# Substitutions in a nanobody against a NUDIX hydrolase

The target is an NTP pyrophosphohydrolase of the NUDIX family, from Pseudomonadota. Its binding site spans several loops, a strand and a helix.

Target: MDPVICTVDVVLLTLTAEGLEVALLKREHAPFKGVAALPGGYIHARTDTDARDAARRVLLDKTGIAAPYLEQLATFSGAARDPRGWSVSIAYYALVPAATIAQAERHEVRLYSVDRLPPLPFDHGDIIETAVSRLRSKSQYSSLPCHLLGEVFTLPQLQRVYEVLMGESINKVSFRRKMTEMDMLDPVDGQFDSSGAHRPAQLYRLKPAFREQLQLLERGL

Starting nanobody: DVQLVESGGGSVQAGGSLRLSCAASGKVRDIVWMGWFRQAPGKEREGVAAGLVGSDYTYYADSVKGRFTVSLDNAENTVYLQMNSLKPEDTALYYCAALIRYRSPRSGGRSRLYWGQGTQVTVSS

The predicted pose of the binder on its target:
Amino acid sequence: MDPVICTVDVVLLTLTAEGLEVALLKREHAPFKGVAALPGGYIHARTDTDARDAARRVLLDKTGIAAPYLEQLATFSGAARDPRGWSVSIAYYALVPAATIAQAERHEVRLYSVDRLPPLPFDHGDIIETAVSRLRSKSQYSSLPCHLLGEVFTLPQLQRVYEVLMGESINKVSFRRKMTEMDMLDPVDGQFDSSGAHRPAQLYRLKPAFREQLQLLERGL
Amino acid sequence: DVQLVESGGGSVQAGGSLRLSCAASGKVRDIVWMGWFRQAPGKEREGVAAGLVGSDYTYYADSVKGRFTVSLDNAENTVYLQMNSLKPEDTALYYCAALIRYRSPRSGGRSRLYWGQGTQVTVSS
């Protein structure tokens, strides 16, 4: 009985001025050496506690990013996706602010618009499209958009992220009322964003309960 | 649907050459890659060579590097395999394969693998 190749791949997503982007890096080994690909790797059965631990390790090793929001996406498998043999990828997606990627200073990591991807190996095109679809569809009912901003942010900043991901404008008053109802945010005591030229804006952060696990809300935006 | 049709197989003496071709027809969409697999009697199917559409990248199994050349004609949805310096161990049923991506706004991307019926290559000593 031939062993099944078992790997993880991580769709690391961020939001820039160009829109939603994914982090890719050139593969170091055949097959597809030199081709831009998702951060990925084999599961290390002796040291990885589980697939999520493998995904965290791979993401850290390949991109320098520790402890992002990380969620399992789906399993992609079969004989055809990998010319080496029958393989499984337990895929994850991760969300970080663009500054986090810049601060890691990994020059081999490059960001690509999810709408203008380069030729990709294996089924990485499917994995990325699935992750983008998941992020867009779940953002309406969740705190996911918060993970694309820094630790603290203003409501106008958050509203813009929701609008980009959902593909539609949201009324400002309705958005603020809904954020109150969803109760995902804490104001940052005594702190306002005064970097703008006009009025200071209240800074917020995500409540602890929403930082590491997705919590779907009964009523979203 | 999509059909893959191989041609170019046959018998040749060791040291000889053959050229395989495979055309994809039907409702062909976004081809991710096209390539060649082979299966010798009593062995598992193995990847031989492949080309990534939209890229200069080509993949070769170690056993065929330097002897085989894969090429793509994207306008004709066709992949070729030029096999030079053939050895008896290259004897196998050669299959064309194509990974074709079908986009879906609601559910994300779905890729499907298509296979040809195979063409026999026999290399005699």
């Amino acid at each position: 009985m031939d062993p099944v190749i078992c790997t993880v791949d991580v769709v690391l997503l961020t939001l820039t001025a160009e829109g939603l982007e994914v982090a890719l890096l050139k593969r170091e080994h055949a097959p597809f050496k030199g081709v831009a690909a998702l951060p990925g790797g084999y599961i290390h059965a002796r040291t990885d506690t589980d697939a999520r631990d493998a995904a965290r390790r791979v993401l850290l090793d390949k991109t320098g990013i520790a402890a992002p929001y990380l969620e399992q996406l789906a399993t992609f498998s079969g004989a055809a996706r990998d010319p080496r043999g029958w393989s499984v990828s337990i895929a994850y997606y991760a969300l970080v602010p663009a500054a986090t990627i810049a601060q890691a200073e990994r020059h081999e990591v490059r960001l690509y618009s999810v709408d203008r991807l380069p030729p990709l190996p294996f089924d990485h095109g499917d994995i990325i499209e699935t992750a983008v679809s998941r992020l867009r569809s779940k953002s309406q009912y969740s705190s996911l958009p918060c993970h694309l901003l820094g630790e603290v942010f203003t409501l106008p900043q958050l509203q813009r992220v929701y609008e980009v991901l959902m593909g539609e404008s949201i009324n400002k008053v309705s958005f603020r009322r809904k954020m109150t109802e969803m109760d995902m945010l804490d104001p940052v005591d005594g702190q306002f964003d005064s970097s703008g030229a006009h009025r200071p804006a209240q800074l917020y952060r995500l409540k602890p309960a929403f930082r590491e696990q997705l919590q779907l809300l009964e009523r979203g935006l | 649907d999509v059909q893959l049709v191989e041609s170019g197989g046959g018998s040749v003496q060791a040291g000889g050459s053959l050229r395989l071709s495979c055309a994809a027809s039907g409702k062909v969409r976004d081809i991710v890659w096209m390539g060649w697999f082979r299966q010798a009697p009593g062995k598992e199917r193995e990847g031989v060579a492949a080309g990534l559409v939209g890229s200069d990248y080509t993949y070769y199994a170690d056993s065929v590097k330097g002897r085989f050349t894969v090429s793509l004609d994207n306008a004709e949805n066709t992949v070729y395999l030029q096999m030079n310096s053939l050895k008896p161990e290259d004897t196998a049923l050669y299959y064309c394969a194509a990974l074709i991506r079908y986009r879906s706004p609601r559910s994300g991307g779905r890729s499907r693998l298509y296979w040809g019926q195979g063409t026999q290559v026999t290399v005699s000593s």

Numbering is sequential along each chain, not by an antibody scheme. The site includes target residues P31–V35, A79–G85, P119–D123 and the acidic helix face bearing D126 and E129. All structures and changes in binding here are predictions, not measurements. Each variant carries one nanobody substitution and is compared with the incumbent, the best design so far.

## S55→W

What happens when CDR2's S55 becomes tryptophan? Predicted affinity decreases sharply. Serine rests against target P119, and a large indole may not fit there, though the variant yields no reliable pose to show this.

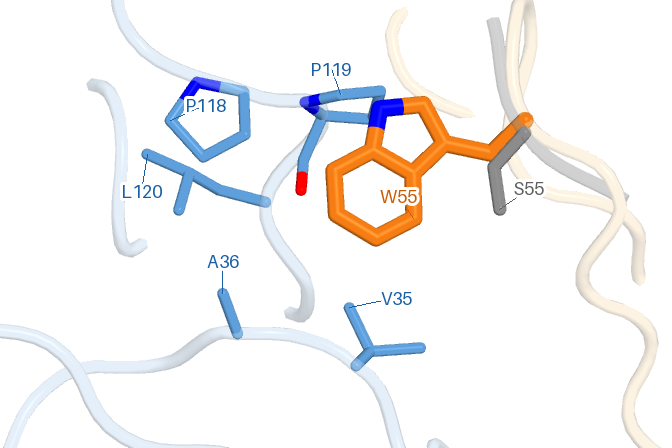
S55→W overlaid on the earlier pose near target V35, P119 and L120, with the old side chain gray, the new orange and the target blue. The close-ups each come from a single predicted structure, whose polar contacts are dashed; the text follows the consensus of the predictions, so the two can differ.

## L52→R

How does arginine fare at CDR2 position 52? It is predicted to be very damaging. Leucine sits among target F32, V35, P119 and L120, a nonpolar patch that probably disfavors charge. Arginine's own contacts are unknown because the pose is uncertain.

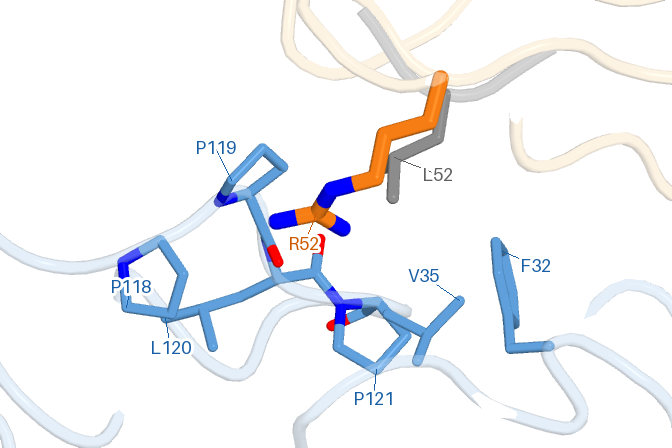
L52→R overlaid on the earlier pose near target F32, V35, P119 and L120.

## L113→G

What follows from removing the L113 side chain in CDR3? Computed binding goes up greatly, making this the incumbent. Leucine packs against target A80, which glycine only grazes. Nanobody Y59, L99 and W115 gain contact with target R84, D123 and A79, respectively, while nanobody R103 leaves target E129. Losing bulk may let the surfaces settle together.

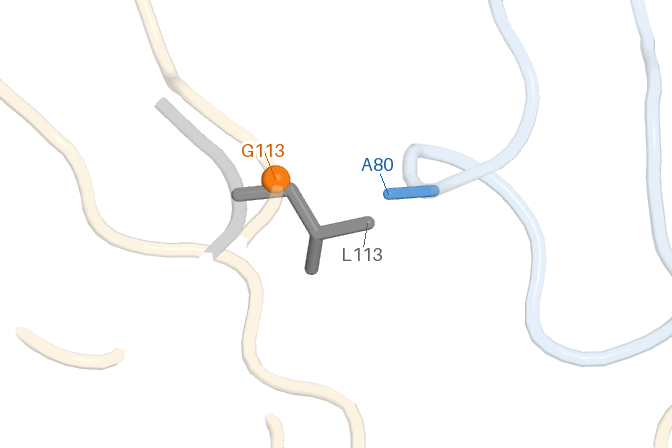
L113→G beside target A80.

## W33→Y

How does tyrosine compare with CDR1's W33? Predicted affinity is about unchanged, so the incumbent stays. Both rings lie against target A80 and P83, and tyrosine adds a hydrogen bond to the A80 backbone. Nanobody L99 loses target D123, perhaps offsetting that gain.

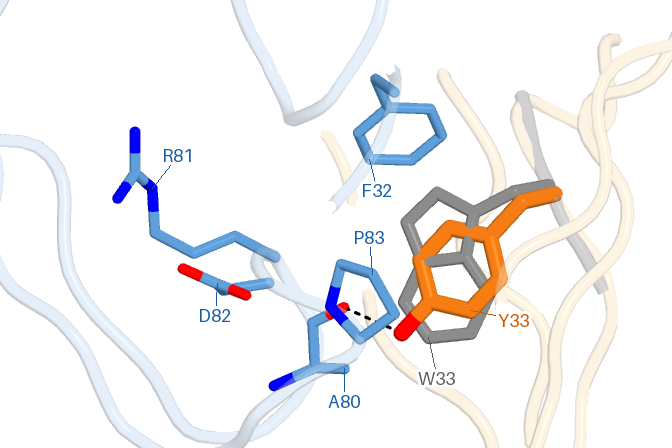
W33→Y near target A80, R81 and P83.

## L52→I

Does the shape of nanobody L52 matter? The isoleucine variant is predicted to bind far more weakly. It keeps target F32 and V35 and adds P121, but nanobody Y59 loses target R84, and nanobody S104 loses its backbone hydrogen bond to target E129. Branching close to the backbone may shift the fit.

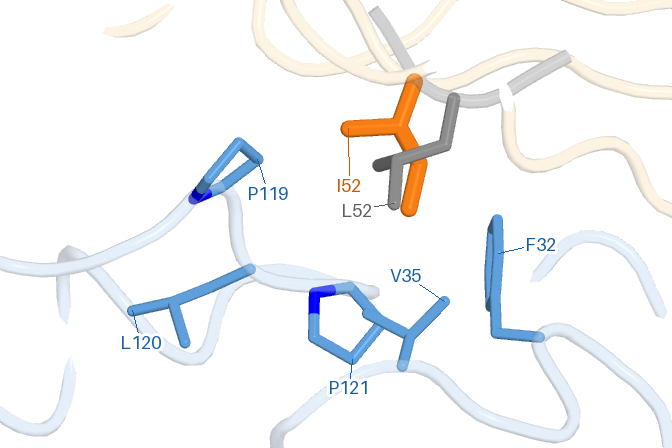
L52→I among target F32, V35 and P121.

## Y59→F

What does the hydroxyl of CDR2's Y59 contribute? Its removal is predicted to be tolerated, with no gain, and tyrosine stays. Phenylalanine covers the same target residues, P31, P83 and R84, suggesting that the ring does the work.

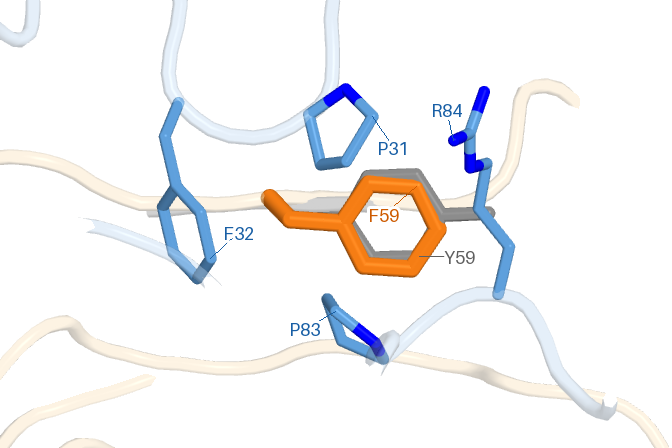
Y59→F against target P31, P83 and R84.

## S111→G

What if CDR3's S111 becomes glycine? Computed binding goes down. Serine hydrogen-bonds to target D126 through both backbone and side chain, whereas glycine keeps only the backbone bond. New contacts nearby apparently cannot replace the hydroxyl.

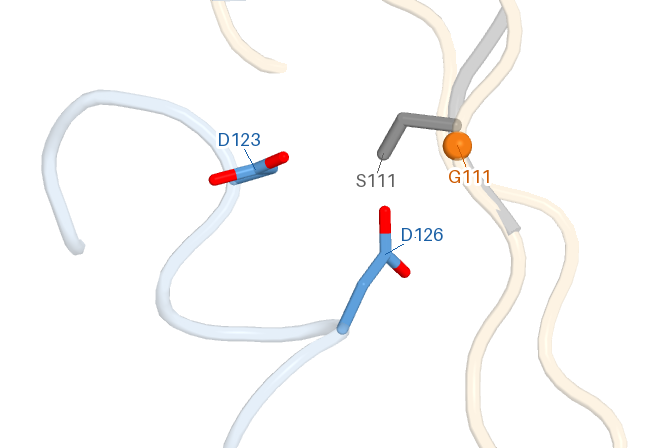
S111→G near target D123 and D126.

## Y57→W

How does a larger ring fare at CDR2 position 57? Tryptophan is predicted to be strongly damaging. It still touches target P31, F32 and V35, but the hydrogen bond moves from the target's F32 backbone to that of K33. The links from nanobody Y59 to target R84 and nanobody S104 to target E129 disappear, suggesting that bulk displaces the binder.

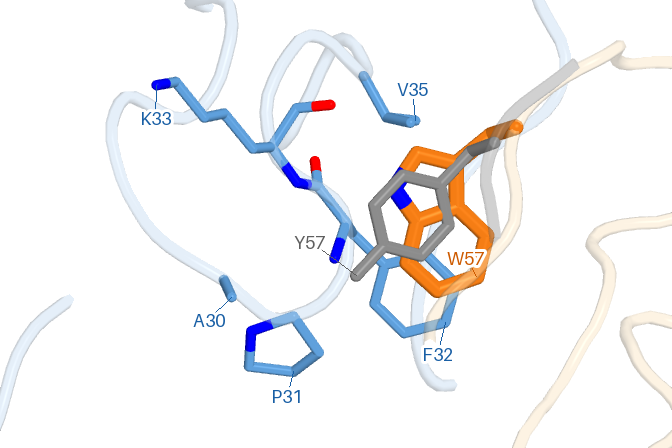
Y57→W near target P31, F32, K33 and V35.

## L52→M

What does methionine do at nanobody position 52? Predicted affinity increases, and this variant becomes the incumbent. Leucine by now touches only target F32 and V35, while methionine also reaches P119, L120 and P121. A flexible, unbranched, nonpolar chain plausibly fills this patch without isoleucine's awkward shape or arginine's charge.

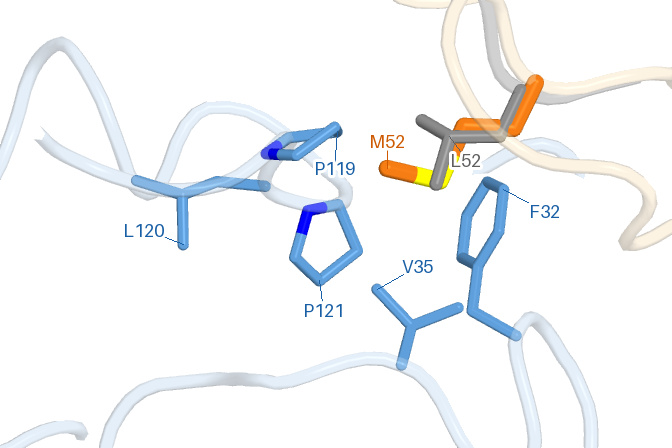
L52→M among target F32, V35 and P119–P121.

## S111→D

What is the effect of aspartate at nanobody position 111? The variant is predicted to bind much more weakly. Serine's bonds to target D126 give way to contact with target G78 and hydrogen bonds to the A79 and A80 backbone. Repulsion from D126 probably drives this move, and nanobody G109 also loses its bond to target E129.

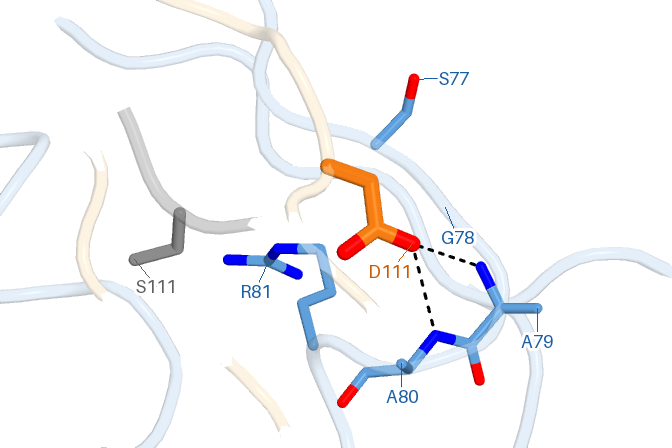
S111→D near target G78, A79 and A80, with the old binder overlaid on the new pose.

## Y57→F

Does the hydroxyl of nanobody Y57 matter? Computed binding holds roughly level without it, leaving the incumbent in place. Phenylalanine retains target F32, K33 and V35 and trades P31 for G34. The lost hydrogen bond to the F32 backbone therefore seems dispensable.

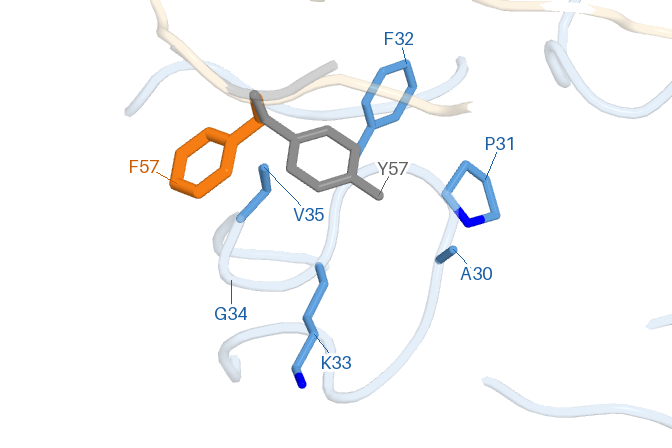
Y57→F near target P31–V35.

## Y59→L

How does leucine compare with nanobody Y59? Predicted affinity decreases steeply. Leucine keeps target P31 and P83 but misses R84, whose backbone also loses a hydrogen bond to nanobody G47. Nanobody F37 and A50 lose their contacts with the same target loop. Since phenylalanine is tolerated, a flat ring appears to support this region.

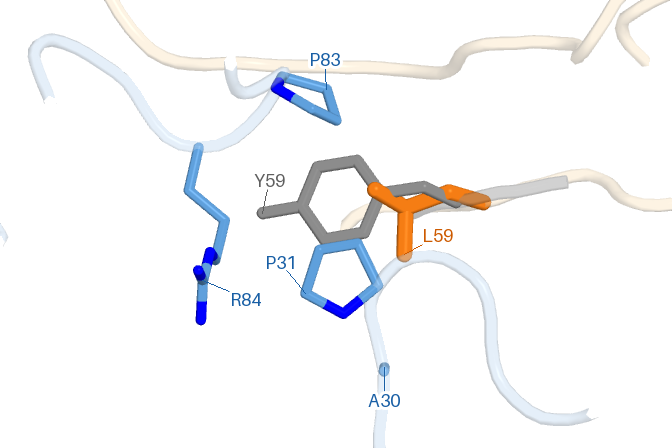
Y59→L near target P31, P83 and R84.

## Y57→A

What happens when nanobody Y57 shrinks to alanine? The substitution is predicted to be advantageous and joins the incumbent. Of tyrosine's partners, alanine touches only target F32. However, nanobody T58 now forms a backbone-to-backbone hydrogen bond with F32, and nanobody W33 bonds to the target R81 backbone. A small residue may allow a closer approach than any of the rings.

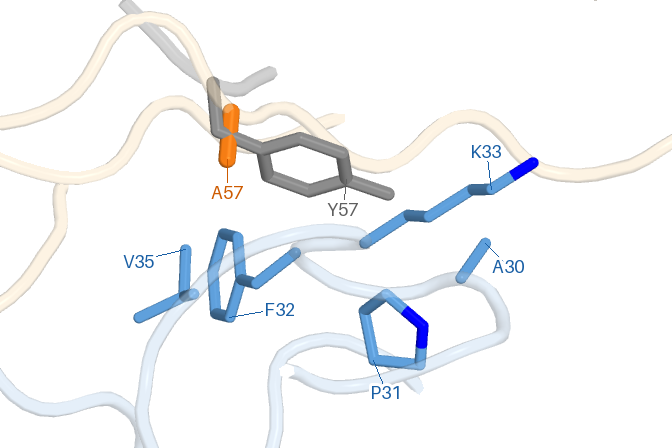
Y57→A near target P31, F32, K33 and V35.

## S111→R

How does a positive charge fare at nanobody position 111? With arginine, computed binding goes down. It forms a salt bridge with target D123, lies against R81 and bonds to the S77 backbone, but abandons D126. As with glycine and aspartate, losing serine's paired bonds to D126 seems costly.

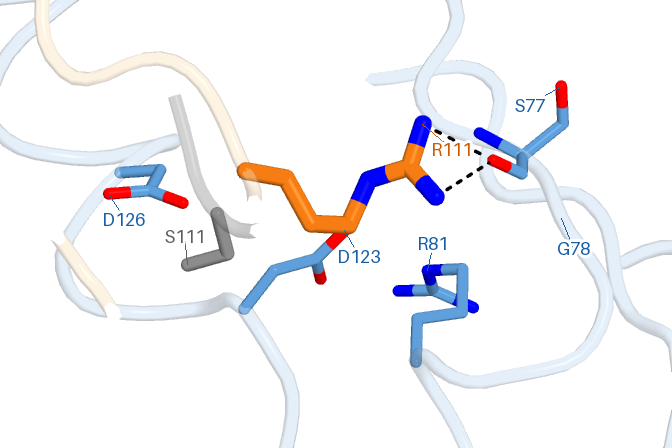
S111→R near target S77, R81, D123 and D126.

## R106→L

What if CDR3's R106 becomes leucine? Predicted affinity barely moves, and arginine stays. Arginine's backbone hydrogen-bonds to target S133, which leucine merely brushes. Nanobody S104 also loses its bond to target E129, so neither link appears essential here.

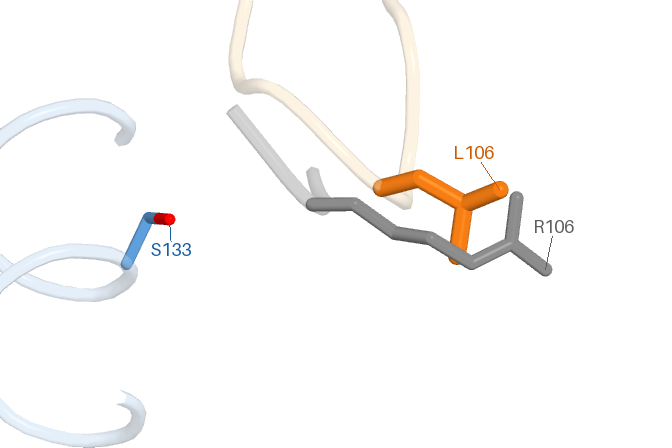
R106→L beside target S133.

## P105→S

Does the rigidity of CDR3's P105 matter? Serine is predicted to be tolerated but no better, so it is not kept. Proline skims target E129 and S133, while serine makes no lasting contact. Nanobody R103 gains a salt bridge to E129 as nanobody S104 loses its bond there, possibly an even trade.

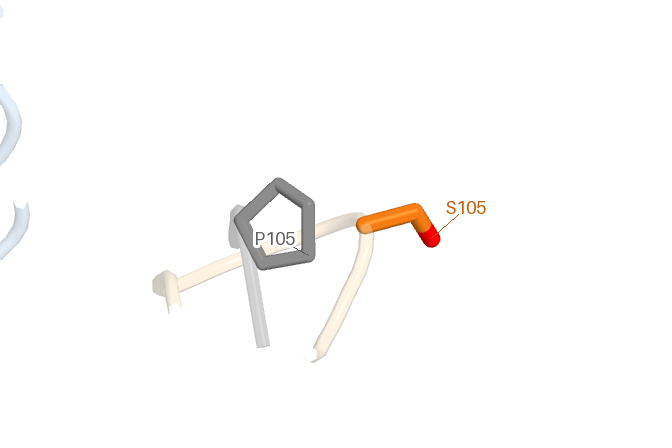
P105→S, with the old binder overlaid on the new pose and no target residue near enough to draw.

## R106→G

What follows from removing the side chain of nanobody R106? Computed binding stays about the same, as does the incumbent. Glycine preserves the backbone hydrogen bond to target S133. Together with the leucine result, this suggests that the side chain contributes little.

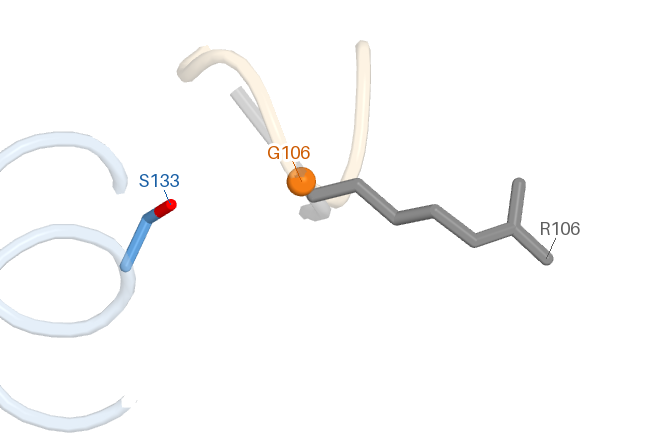
R106→G beside target S133.

## What the predictions favor

The best design combines L113→G, L52→M and Y57→A. It has a confidently modelled interface and is predicted to bind far more tightly than the starting nanobody.

Final nanobody: DVQLVESGGGSVQAGGSLRLSCAASGKVRDIVWMGWFRQAPGKEREGVAAGMVGSDATYYADSVKGRFTVSLDNAENTVYLQMNSLKPEDTALYYCAALIRYRSPRSGGRSRGYWGQGTQVTVSS

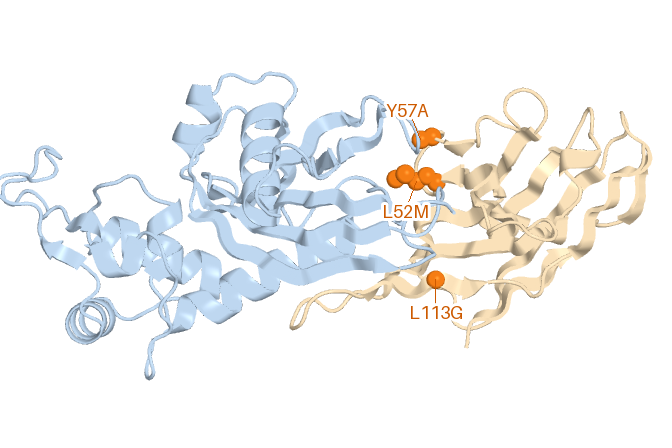
The final complex, with the target pale blue, the nanobody pale orange and the substituted side chains as orange spheres.

Against the target's nonpolar patch of F32, V35 and P119–P121, the predictions favor a flexible hydrophobic chain at nanobody position 52. Against target P31, P83 and R84, they favor an aromatic ring at position 59, while either tryptophan or tyrosine serves at 33, beside target A80 and P83. Small residues do best at 57 and 113, apparently letting neighboring residues reach the target.

On the acidic helix, the predictions favor serine at nanobody position 111, bonded to target D126. Nanobody R101 forms salt bridges with target D126 and E129, although no variant tests it. Positions 105 and 106 tolerate the substitutions tried. The choices to avoid are tryptophan at 55 or 57, arginine or isoleucine at 52, leucine at 59, and glycine, arginine or especially aspartate at 111.